Client: The target is a DUF4065 domain-containing protein from Mycobacteriales.

Target sequence: MASVHDVAAYLVDKFGVLGTMKLEKLAYYSQAWWVARNSVPLFPEHLEAWRMGPVCPELYVCHRRQNFVDSWAWGDVDALTSVEKQHIDAIADVYGAYSGFRLGDMTHQERPWNIAMAKGQNSTIEIEDMRSFFRERDTAGA

Starting nanobody, numbered sequentially: QVQLVESGGGLVQVGGSLRLSCVVSGSDFSPSTVGWYRQAPGKRREMVADISIFGSTKYAGSVKGRFTISRDNAKKTSYLQMNNVKPEDTGVYYCRLWNYGDYWGQGTQVTVSS

Predicted structure:
Amino acid sequence: MASVHDVAAYLVDKFGVLGTMKLEKLAYYSQAWWVARNSVPLFPEHLEAWRMGPVCPELYVCHRRQNFVDSWAWGDVDALTSVEKQHIDAIADVYGAYSGFRLGDMTHQERPWNIAMAKGQNSTIEIEDMRSFFRERDTAGA
Amino acid sequence: QVQLVESGGGLVQVGGSLRLSCVVSGSDFSPSTVGWYRQAPGKRREMVADISIFGSTKYAGSVKGRFTISRDNAKKTSYLQMNNVKPEDTGVYYCRLWNYGDYWGQGTQVTVSS
């Protein structure tokens, strides 16, 4: 099982320079869609509902007080499988044109963040809430 | 506000090709399924093609094998490549975005002439 740090290292390597808010939201969407498609987590680290959207505390402690990062020493891109890399590439293709702020706004309109936030700030975003919501969204047409 | 702008319509000869574009502009929006629909004079608006957030496609039987839908997420643009067009393809072509909201463009006219 990949670590969130391996995912973060891959994302930062792909973008070269990445806003830390955007890093957090891309890691969130990587997990959420992976769980929707595979019914198991991509990484074991938990996500929390913060005011500006989902945050992984394990990532946050490594980038706090920084607006941008250009490397991620805590992860190893070679720890990811080719299928996991393809998944993260697809996430970057879909979401990578948006700012971290805009990505945060998207999460505010989605059940996983809202359910967790209703329990209080920094509450855990549950794997099952991500799985069910994003599974419903993985369709073409109706 | 989300705005959809279709372009690329016009006059095309039977058997010819035309590429329609749909550019999303204005306020930001969540990633959505993109569809192309058409309406011929005196007929109901019908689905032509859909493409999901991650690229899965669906086509109306009447256009399968002749039309190709695609998307460029970086440009927030969808394309409908129309090949081997027939007189029956004449109509106003609309792009549509949905999943989180439901948005339509103003349409672009396609006229197939012999």
């Amino acid at each position: 099982m990949a670590s969130v740090h391996d995912v973060a290292a891959y994302l930062v390597d792909k973008f070269g320079v990445l806003g830390t808010m955007k890093l957090e939201k891309l890691a969130y969407y990587s997990q959420a869609w992976w769980v929707a498609r595979n019914s198991v987590p991509l990484f074991p680290e938990h996500l929390e509902a913060w005011r500006m959207g989902p945050v992984c505390p394990e990532l946050y402690v490594c980038h706090r007080r920084q607006n941008f990062v250009d490397s991620w020493a805590w992860g190893d891109v070679d720890a990811l499988t080719s299928v996991e890399k393809q998944h993260i590439d697809a996430i970057a293709d879909v979401y990578g044109a948006y700012s971290g702020f805009r990505l945060g706004d998207m999460t505010h309109q989605e059940r996983p963040w809202n359910i967790a936030m209703a329990k209080g700030q920094n509450s855990t975003i549950e794997i099952e809430d991500m799985r069910s919501f994003f599974r419903e969204r993985d369709t073409a047409g109706a | 506000q989300v705005q959809l702008v279709e372009s690329g319509g016009g006059l095309v000869q039977v058997g010819g090709s035309l590429r329609l574009s749909c550019v999303v502009s204005g306020s930001d929006f969540s990633p959505s399924t993109v569809g192309w629909y058409r309406q011929a004079p005196g007929k109901r608006r019908e689905m032509v093609a859909d493409i999901s957030i991650f690229g899965s496609t669906k086509y109306a039987g009447s256009v399968k094998g002749r039309f190709t839908i695609s998307r460029d997420n970086a440009k927030k643009t969808s394309y409908l490549q129309m090949n081997n067009v027939k007189p029956e393809d004449t109509g106003v072509y609309y792009c549509r975005l949905w999943n989180y909201g439901d948005y339509w463009g103003q349409g672009t006219q396609v006229t197939v002439s012999s």

Consultant: All structures and outcomes here are computed, with each effect judged from a predicted interface rather than measured.

Client: What does Pro31→Glu do in the binder's CDR1?

Consultant: It is predicted to diminish binding sharply. Pro31 rests against the target's Tyr95, Tyr98 and Met106, while the variant has no reliable placement. A charged side chain probably suits this hydrophobic patch poorly.

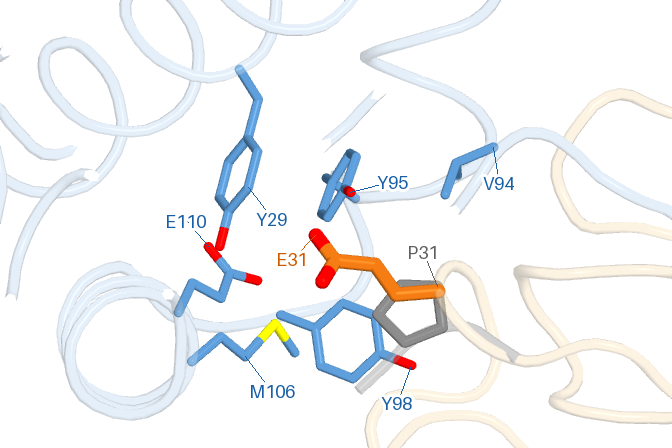
Pro31→Glu on the parent's pose near target Tyr95, Tyr98 and Met106, with the old side chain gray, the new orange and target residues blue. Dashes in these pictures mark polar contacts in a single prediction; only those that persist from model to model count as bonds in the text.

Client: What about Asp28→Ser in CDR1, with Ser52→Asn and Phe54→Leu in CDR2?

Consultant: Predicted affinity is much lower, and no dependable complex emerges. In the parent, Asp28 forms a salt bridge with target Arg102, Ser52 grazes Thr139 and Ala140, and Phe54 lies against Trp33, Arg37, Ala90, Ile91 and Val94. Losing the charge or the ring could matter, but the effects cannot be separated.

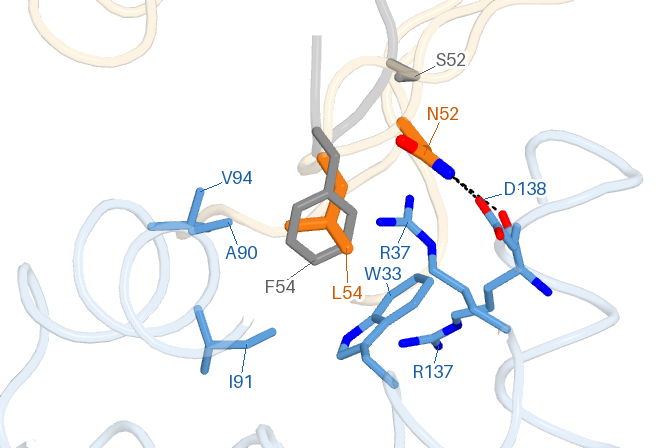
Phe54→Leu and Ser52→Asn, with target Trp33, Val94 and Asp138.

Client: And Ser30→Lys in CDR1?

Consultant: This variant outperforms the parent in silico and replaces it. Serine only brushes target Tyr98, whereas lysine lies along Val94, forms a salt bridge with Asp93 and hydrogen-bonds to its backbone. That reach and charge plausibly help. Elsewhere, binder Ser56 and Asn99 gain hydrogen bonds to Asp138 and Arg137, though framework Asn73 loses its bond to Asp93.

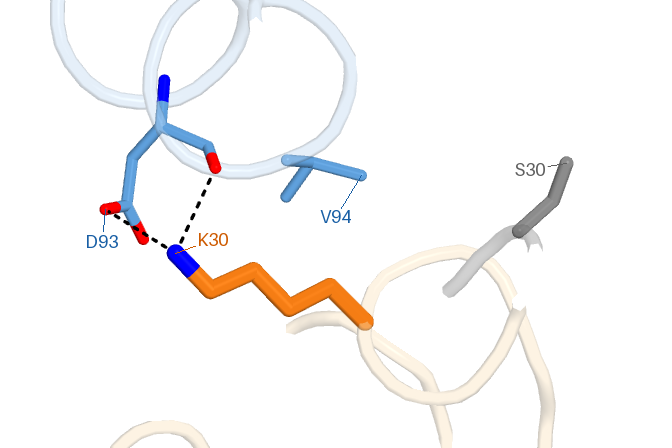
Ser30→Lys beside target Asp93 and Val94.

Client: How does Asp28→Tyr fare?

Consultant: It is predicted to boost binding, and becomes the parent. The salt bridge to target Arg102 gives way to packing against Tyr98, Arg102 and Met106, plus a backbone hydrogen bond to Tyr98. Binder Pro31 also touches Met106 again. Covering this surface with a ring seems worth more than the charge pair.

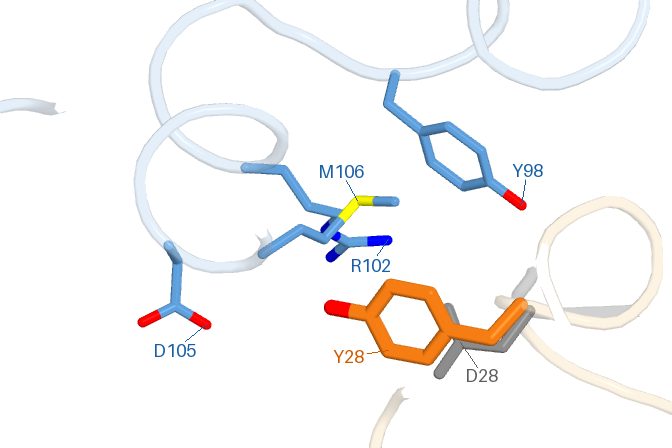
Asp28→Tyr among target Tyr98, Arg102, Asp105 and Met106.

Client: What happens with Lys30→Pro?

Consultant: The variant underperforms badly in silico. Position 30 abandons target Asp93 and Val94 for Met106 and Gln109, and binder Tyr28 loses its hydrogen bond to Tyr98. Proline restricts the backbone and cannot donate a hydrogen bond, which may explain the shift.

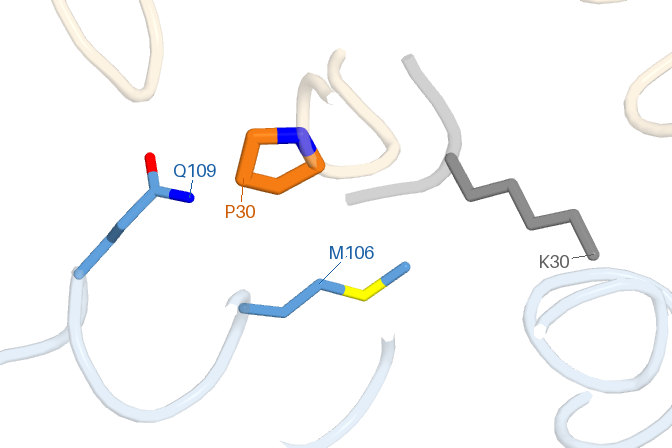
Lys30→Pro with target Met106 and Gln109.

Client: Suppose we combine Phe29→Ile in CDR1, Ile53→Val in CDR2 and Tyr100→Val in CDR3?

Consultant: Predicted affinity falls steeply, leaving no trustworthy pose. The parent's Phe29 hardly meets target Tyr98, and Ile53 leans on Trp33. Tyr100 does more, contacting Met106 and Glu110 and hydrogen-bonding to Glu110 and Arg137. Valine's side chain cannot make those bonds, a plausible cost, though all three residues shrink together.

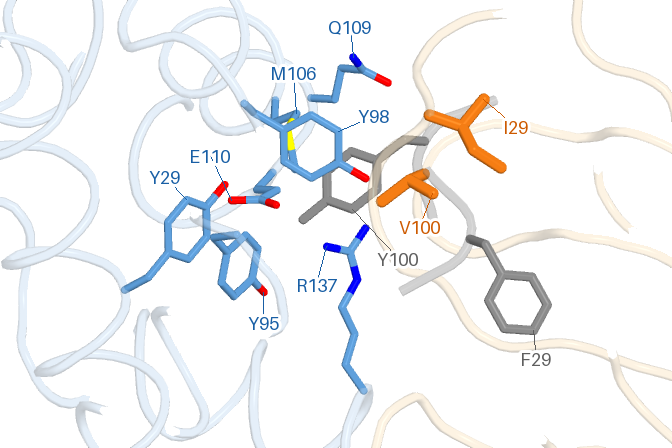
Tyr100→Val and Phe29→Ile on the parent's pose, with target Tyr98, Glu110 and Arg137.

Client: What about Thr33→Asn in the binder's CDR1?

Consultant: It is predicted to diminish binding greatly. Threonine scarcely reaches target Arg137, and asparagine adds a hydrogen bond to its backbone. However, binder Lys30 leaves Asp93 for Gln109, and Tyr28 loses its bond to Tyr98. The local gain apparently comes at the expense of the loop's other contacts.

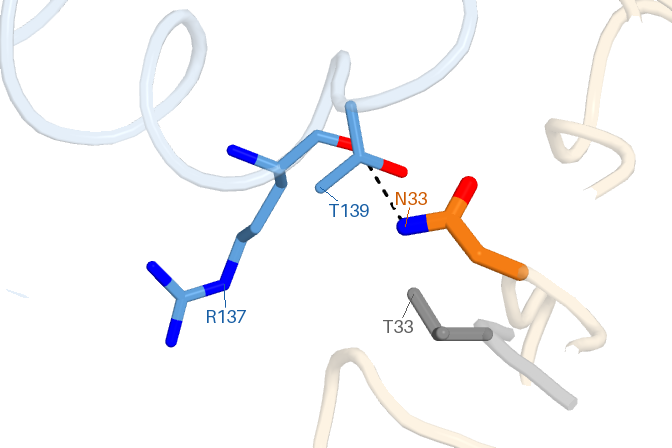
Thr33→Asn near target Arg137 and Thr139.

Client: And Lys30→Ser and Phe54→Trp, with Ser56→Asp in CDR2?

Consultant: Predicted affinity is about unchanged, so the parent stays. Ser30 gives up target Asp93 but hydrogen-bonds to Tyr98 and the Val94 backbone. Phe54 touches Trp33 and Val94 in this parent, and tryptophan adds Arg37, Ala90 and Ile91. Asp56, though, replaces a hydrogen bond to the Asp138 backbone with a like charge near that residue. Gains and losses may cancel.

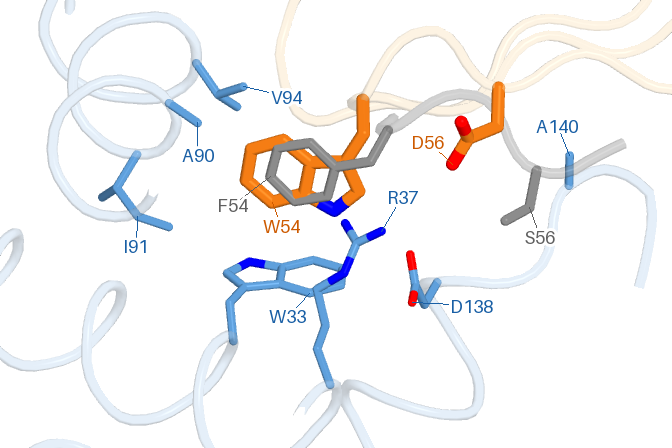
Phe54→Trp and Ser56→Asp, with target Trp33, Ile91, Val94 and Asp138.

Client: How about Lys30→Phe?

Consultant: That underperforms the parent in silico. The ring settles against target Met106, giving up lysine's contacts with Asp93 and Val94, while binder Tyr28 loses its Met106 contact and its bond to Tyr98. The new packing seemingly cannot make up for the polar interactions.

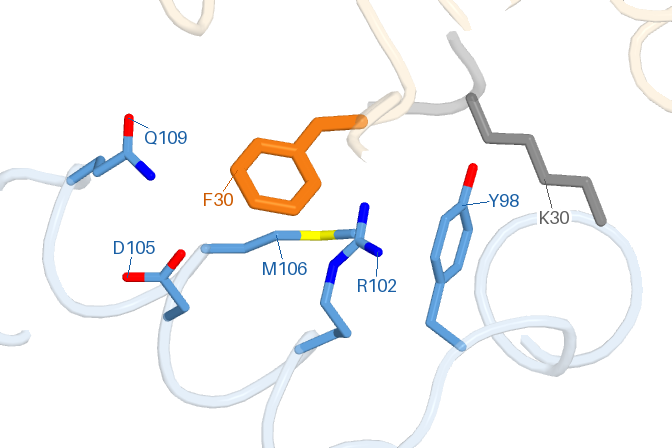
Lys30→Phe with target Tyr98, Arg102 and Met106.

Client: What does Phe54→Asn do?

Consultant: Predicted affinity is far lower, with no credible docking arrangement. This substitution alone removes the ring lying on target Trp33 and Val94. A small polar amide probably covers too little of that hydrophobic surface.

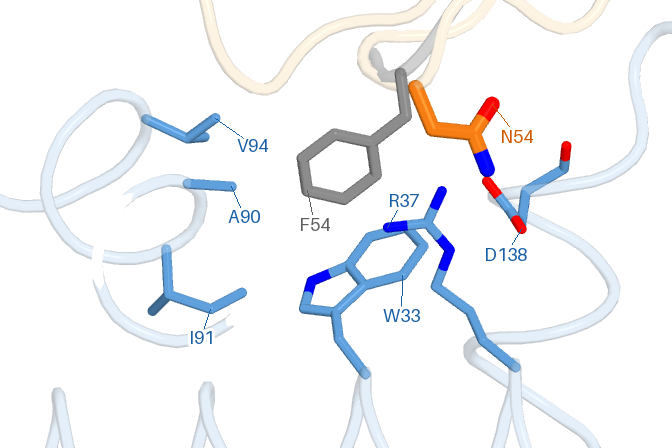
Phe54→Asn on the parent's pose, near target Trp33 and Val94.

Client: And Lys30→Arg?

Consultant: It performs about like the parent in silico and is not adopted. Arginine keeps the salt bridge and backbone hydrogen bond to target Asp93, along with the Val94 contact. Either long, positive side chain appears to serve.

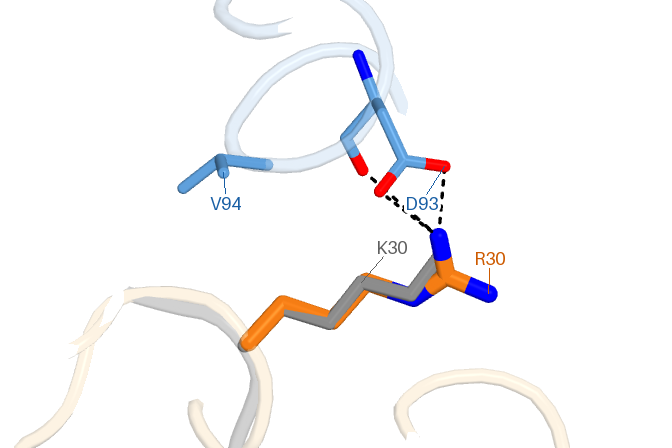
Arg30 in place of Lys30, beside target Asp93 and Val94.

Client: What about Tyr28→Leu, Ile53→Glu and Ser56→Thr together?

Consultant: They are predicted to diminish binding markedly. Leu28 only skims target Tyr98 and Arg102, losing tyrosine's packing and backbone bond. Glu53 stays on Trp33 and adds a salt bridge to Arg137, and Thr56 engages Asp138 more than serine does, but binder Asn99 loses its backbone bond to Arg137. The missing ring is a plausible cause, though it is not isolated.

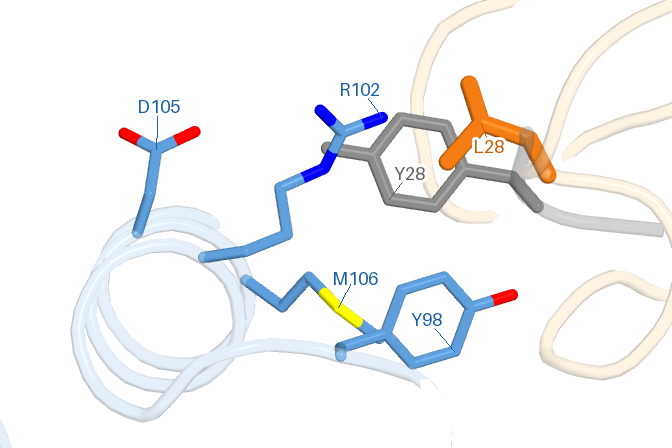
Tyr28→Leu with target Tyr98, Arg102 and Met106.

Client: And Pro31→Leu, Ser52→Thr and Phe54→Thr?

Consultant: The variant underperforms severely in silico and cannot be placed with confidence. It alters Pro31 against target Tyr95, Tyr98 and Met106, Ser52 against Asp138 and Ala140, and Phe54 against Trp33 and Val94. Losing the ring fits the asparagine result, but crowding at 31 or 52 could contribute.

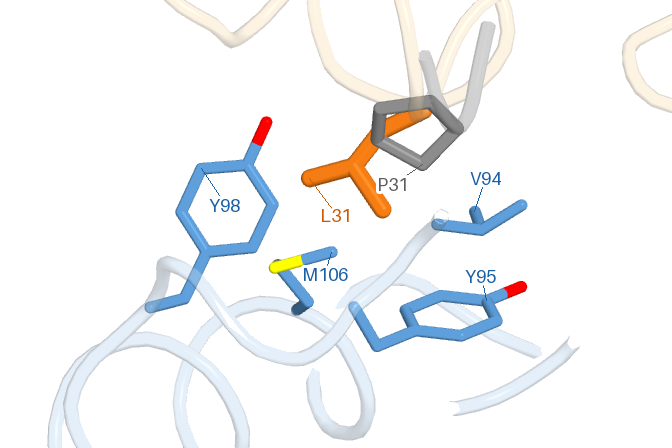
Pro31→Leu on the parent's pose, among target Tyr95, Tyr98 and Met106.

Client: What comes of Lys30→Trp, Phe54→Asp and Tyr100→Glu?

Consultant: Predicted affinity drops heavily, and the pose is unresolved. Lysine's salt bridge to target Asp93 is no longer possible, and acids replace the rings facing Trp33 and Glu110. Burying Asp54 or putting Glu100 near Glu110 could each be costly, so no single substitution takes the blame.

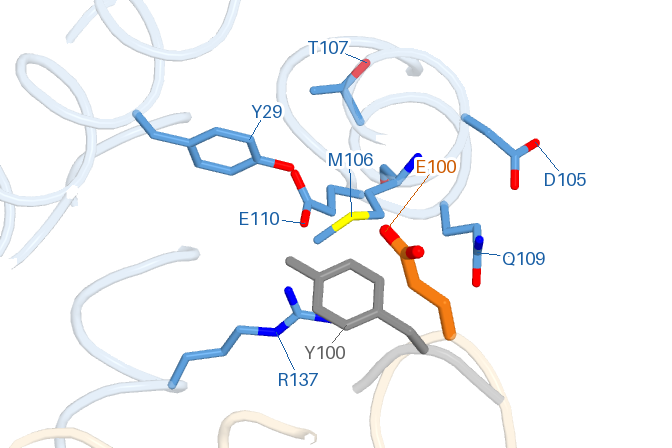
Tyr100→Glu on the parent's pose, near target Met106, Glu110 and Arg137.

Client: How does Ser56→His fare?

Consultant: Predicted binding holds about level, and the parent is kept. Histidine retains serine's hydrogen bond to the target Asp138 backbone and adds one to its side chain, while binder Asp50 gains a bond to Gly141. The contacts do not explain why this brings no benefit.

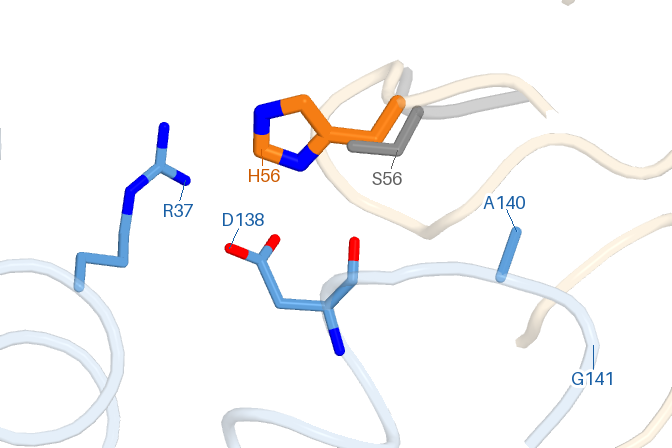
Ser56→His near target Arg37, Asp138 and Ala140.

Client: What about Lys30→Ser, Pro31→Ala and Ser56→Thr?

Consultant: The variant roughly matches the parent in silico, without replacing it. Ser30 again trades target Asp93 for hydrogen bonds to Val94 and Tyr98. Ala31 keeps only Tyr95 of proline's three partners, and Thr56 loses the bond to Asp138. In this combination, a small nonpolar residue seems tolerable at 31.

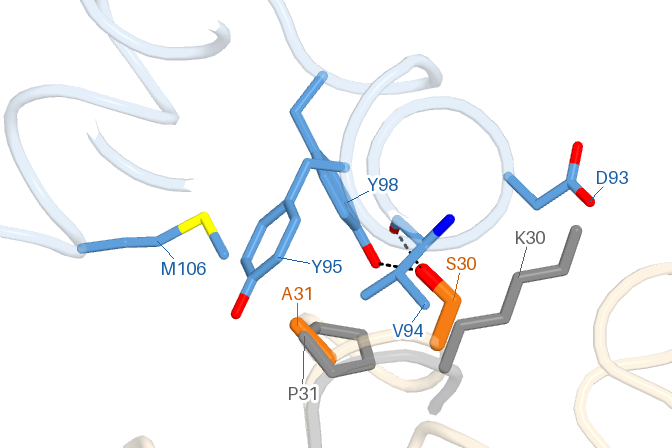
Pro31→Ala and Lys30→Ser, with target Val94, Tyr95 and Tyr98.

Client: And Lys30→Ser, Ser52→Ala and Phe54→Trp?

Consultant: This set is predicted to boost binding and is carried forward. Ser30 exchanges the target Asp93 contacts for hydrogen bonds to Tyr98 and the Val94 backbone. Ala52 keeps Ala140 but releases Asp138, and Trp54 extends beyond Trp33 and Val94 to Arg37, Ala90 and Ile91. Binder Tyr28 now bonds to Asp105, while Phe29 takes over the backbone bond to Tyr98. The earlier Ser30 and Trp54 variant only breaks even, suggesting that Ala52, avoiding Asp56, or both make the difference.

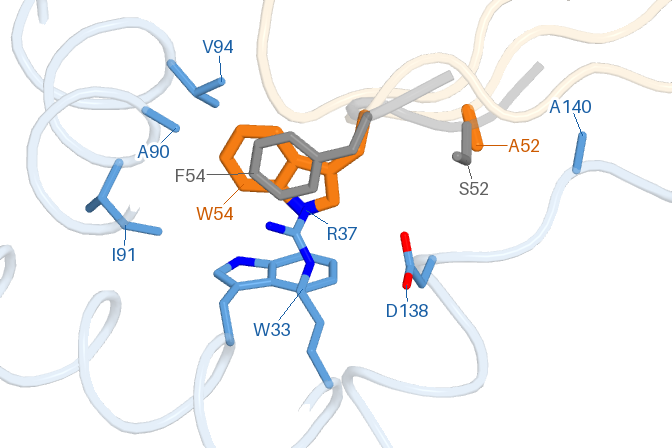
Phe54→Trp and Ser52→Ala, with target Trp33, Ile91, Val94 and Ala140.

Client: Which design comes out best overall?

Consultant: That last variant, with a confidently modelled interface and far higher predicted affinity than the start. It carries Asp28→Tyr, Ser52→Ala and Phe54→Trp, with position 30 back at serine.

Final sequence: QVQLVESGGGLVQVGGSLRLSCVVSGSYFSPSTVGWYRQAPGKRREMVADIAIWGSTKYAGSVKGRFTISRDNAKKTSYLQMNNVKPEDTGVYYCRLWNYGDYWGQGTQVTVSS

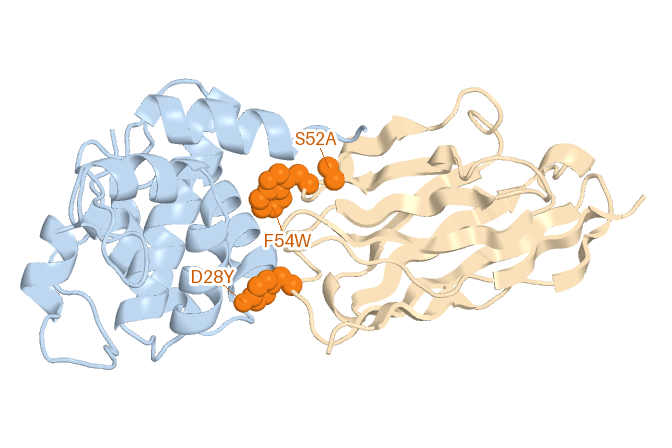
The final complex, with the target pale blue, the binder pale orange and side chains differing from the start as orange spheres.

Client: So what does this target want from a binder?

Consultant: The predictions favor a large aromatic residue at binder position 54, covering the target's helical patch around Trp33, Ile91 and Val94, and tyrosine at 28, against Tyr98, Arg102 and Met106. Position 31 suits a compact nonpolar residue beside Tyr95. Position 30 favors a hydrogen-bond donor, either lysine or arginine reaching Asp93, or serine bonding to Val94 and Tyr98.

Tyr100 appears worth keeping for Glu110 and Arg137, as does Ile53 against Trp33, although neither is changed alone. Alanine at 52 fits beside Ala140, and 56 tolerates several polar residues.

The predictions argue against glutamate at 31, proline or phenylalanine at 30, asparagine at 33, small polar residues at 54 and, less certainly, an acid at 56 beside target Asp138. Extra hydrogen bonds alone are no guarantee, especially when they unsettle CDR1's existing contacts.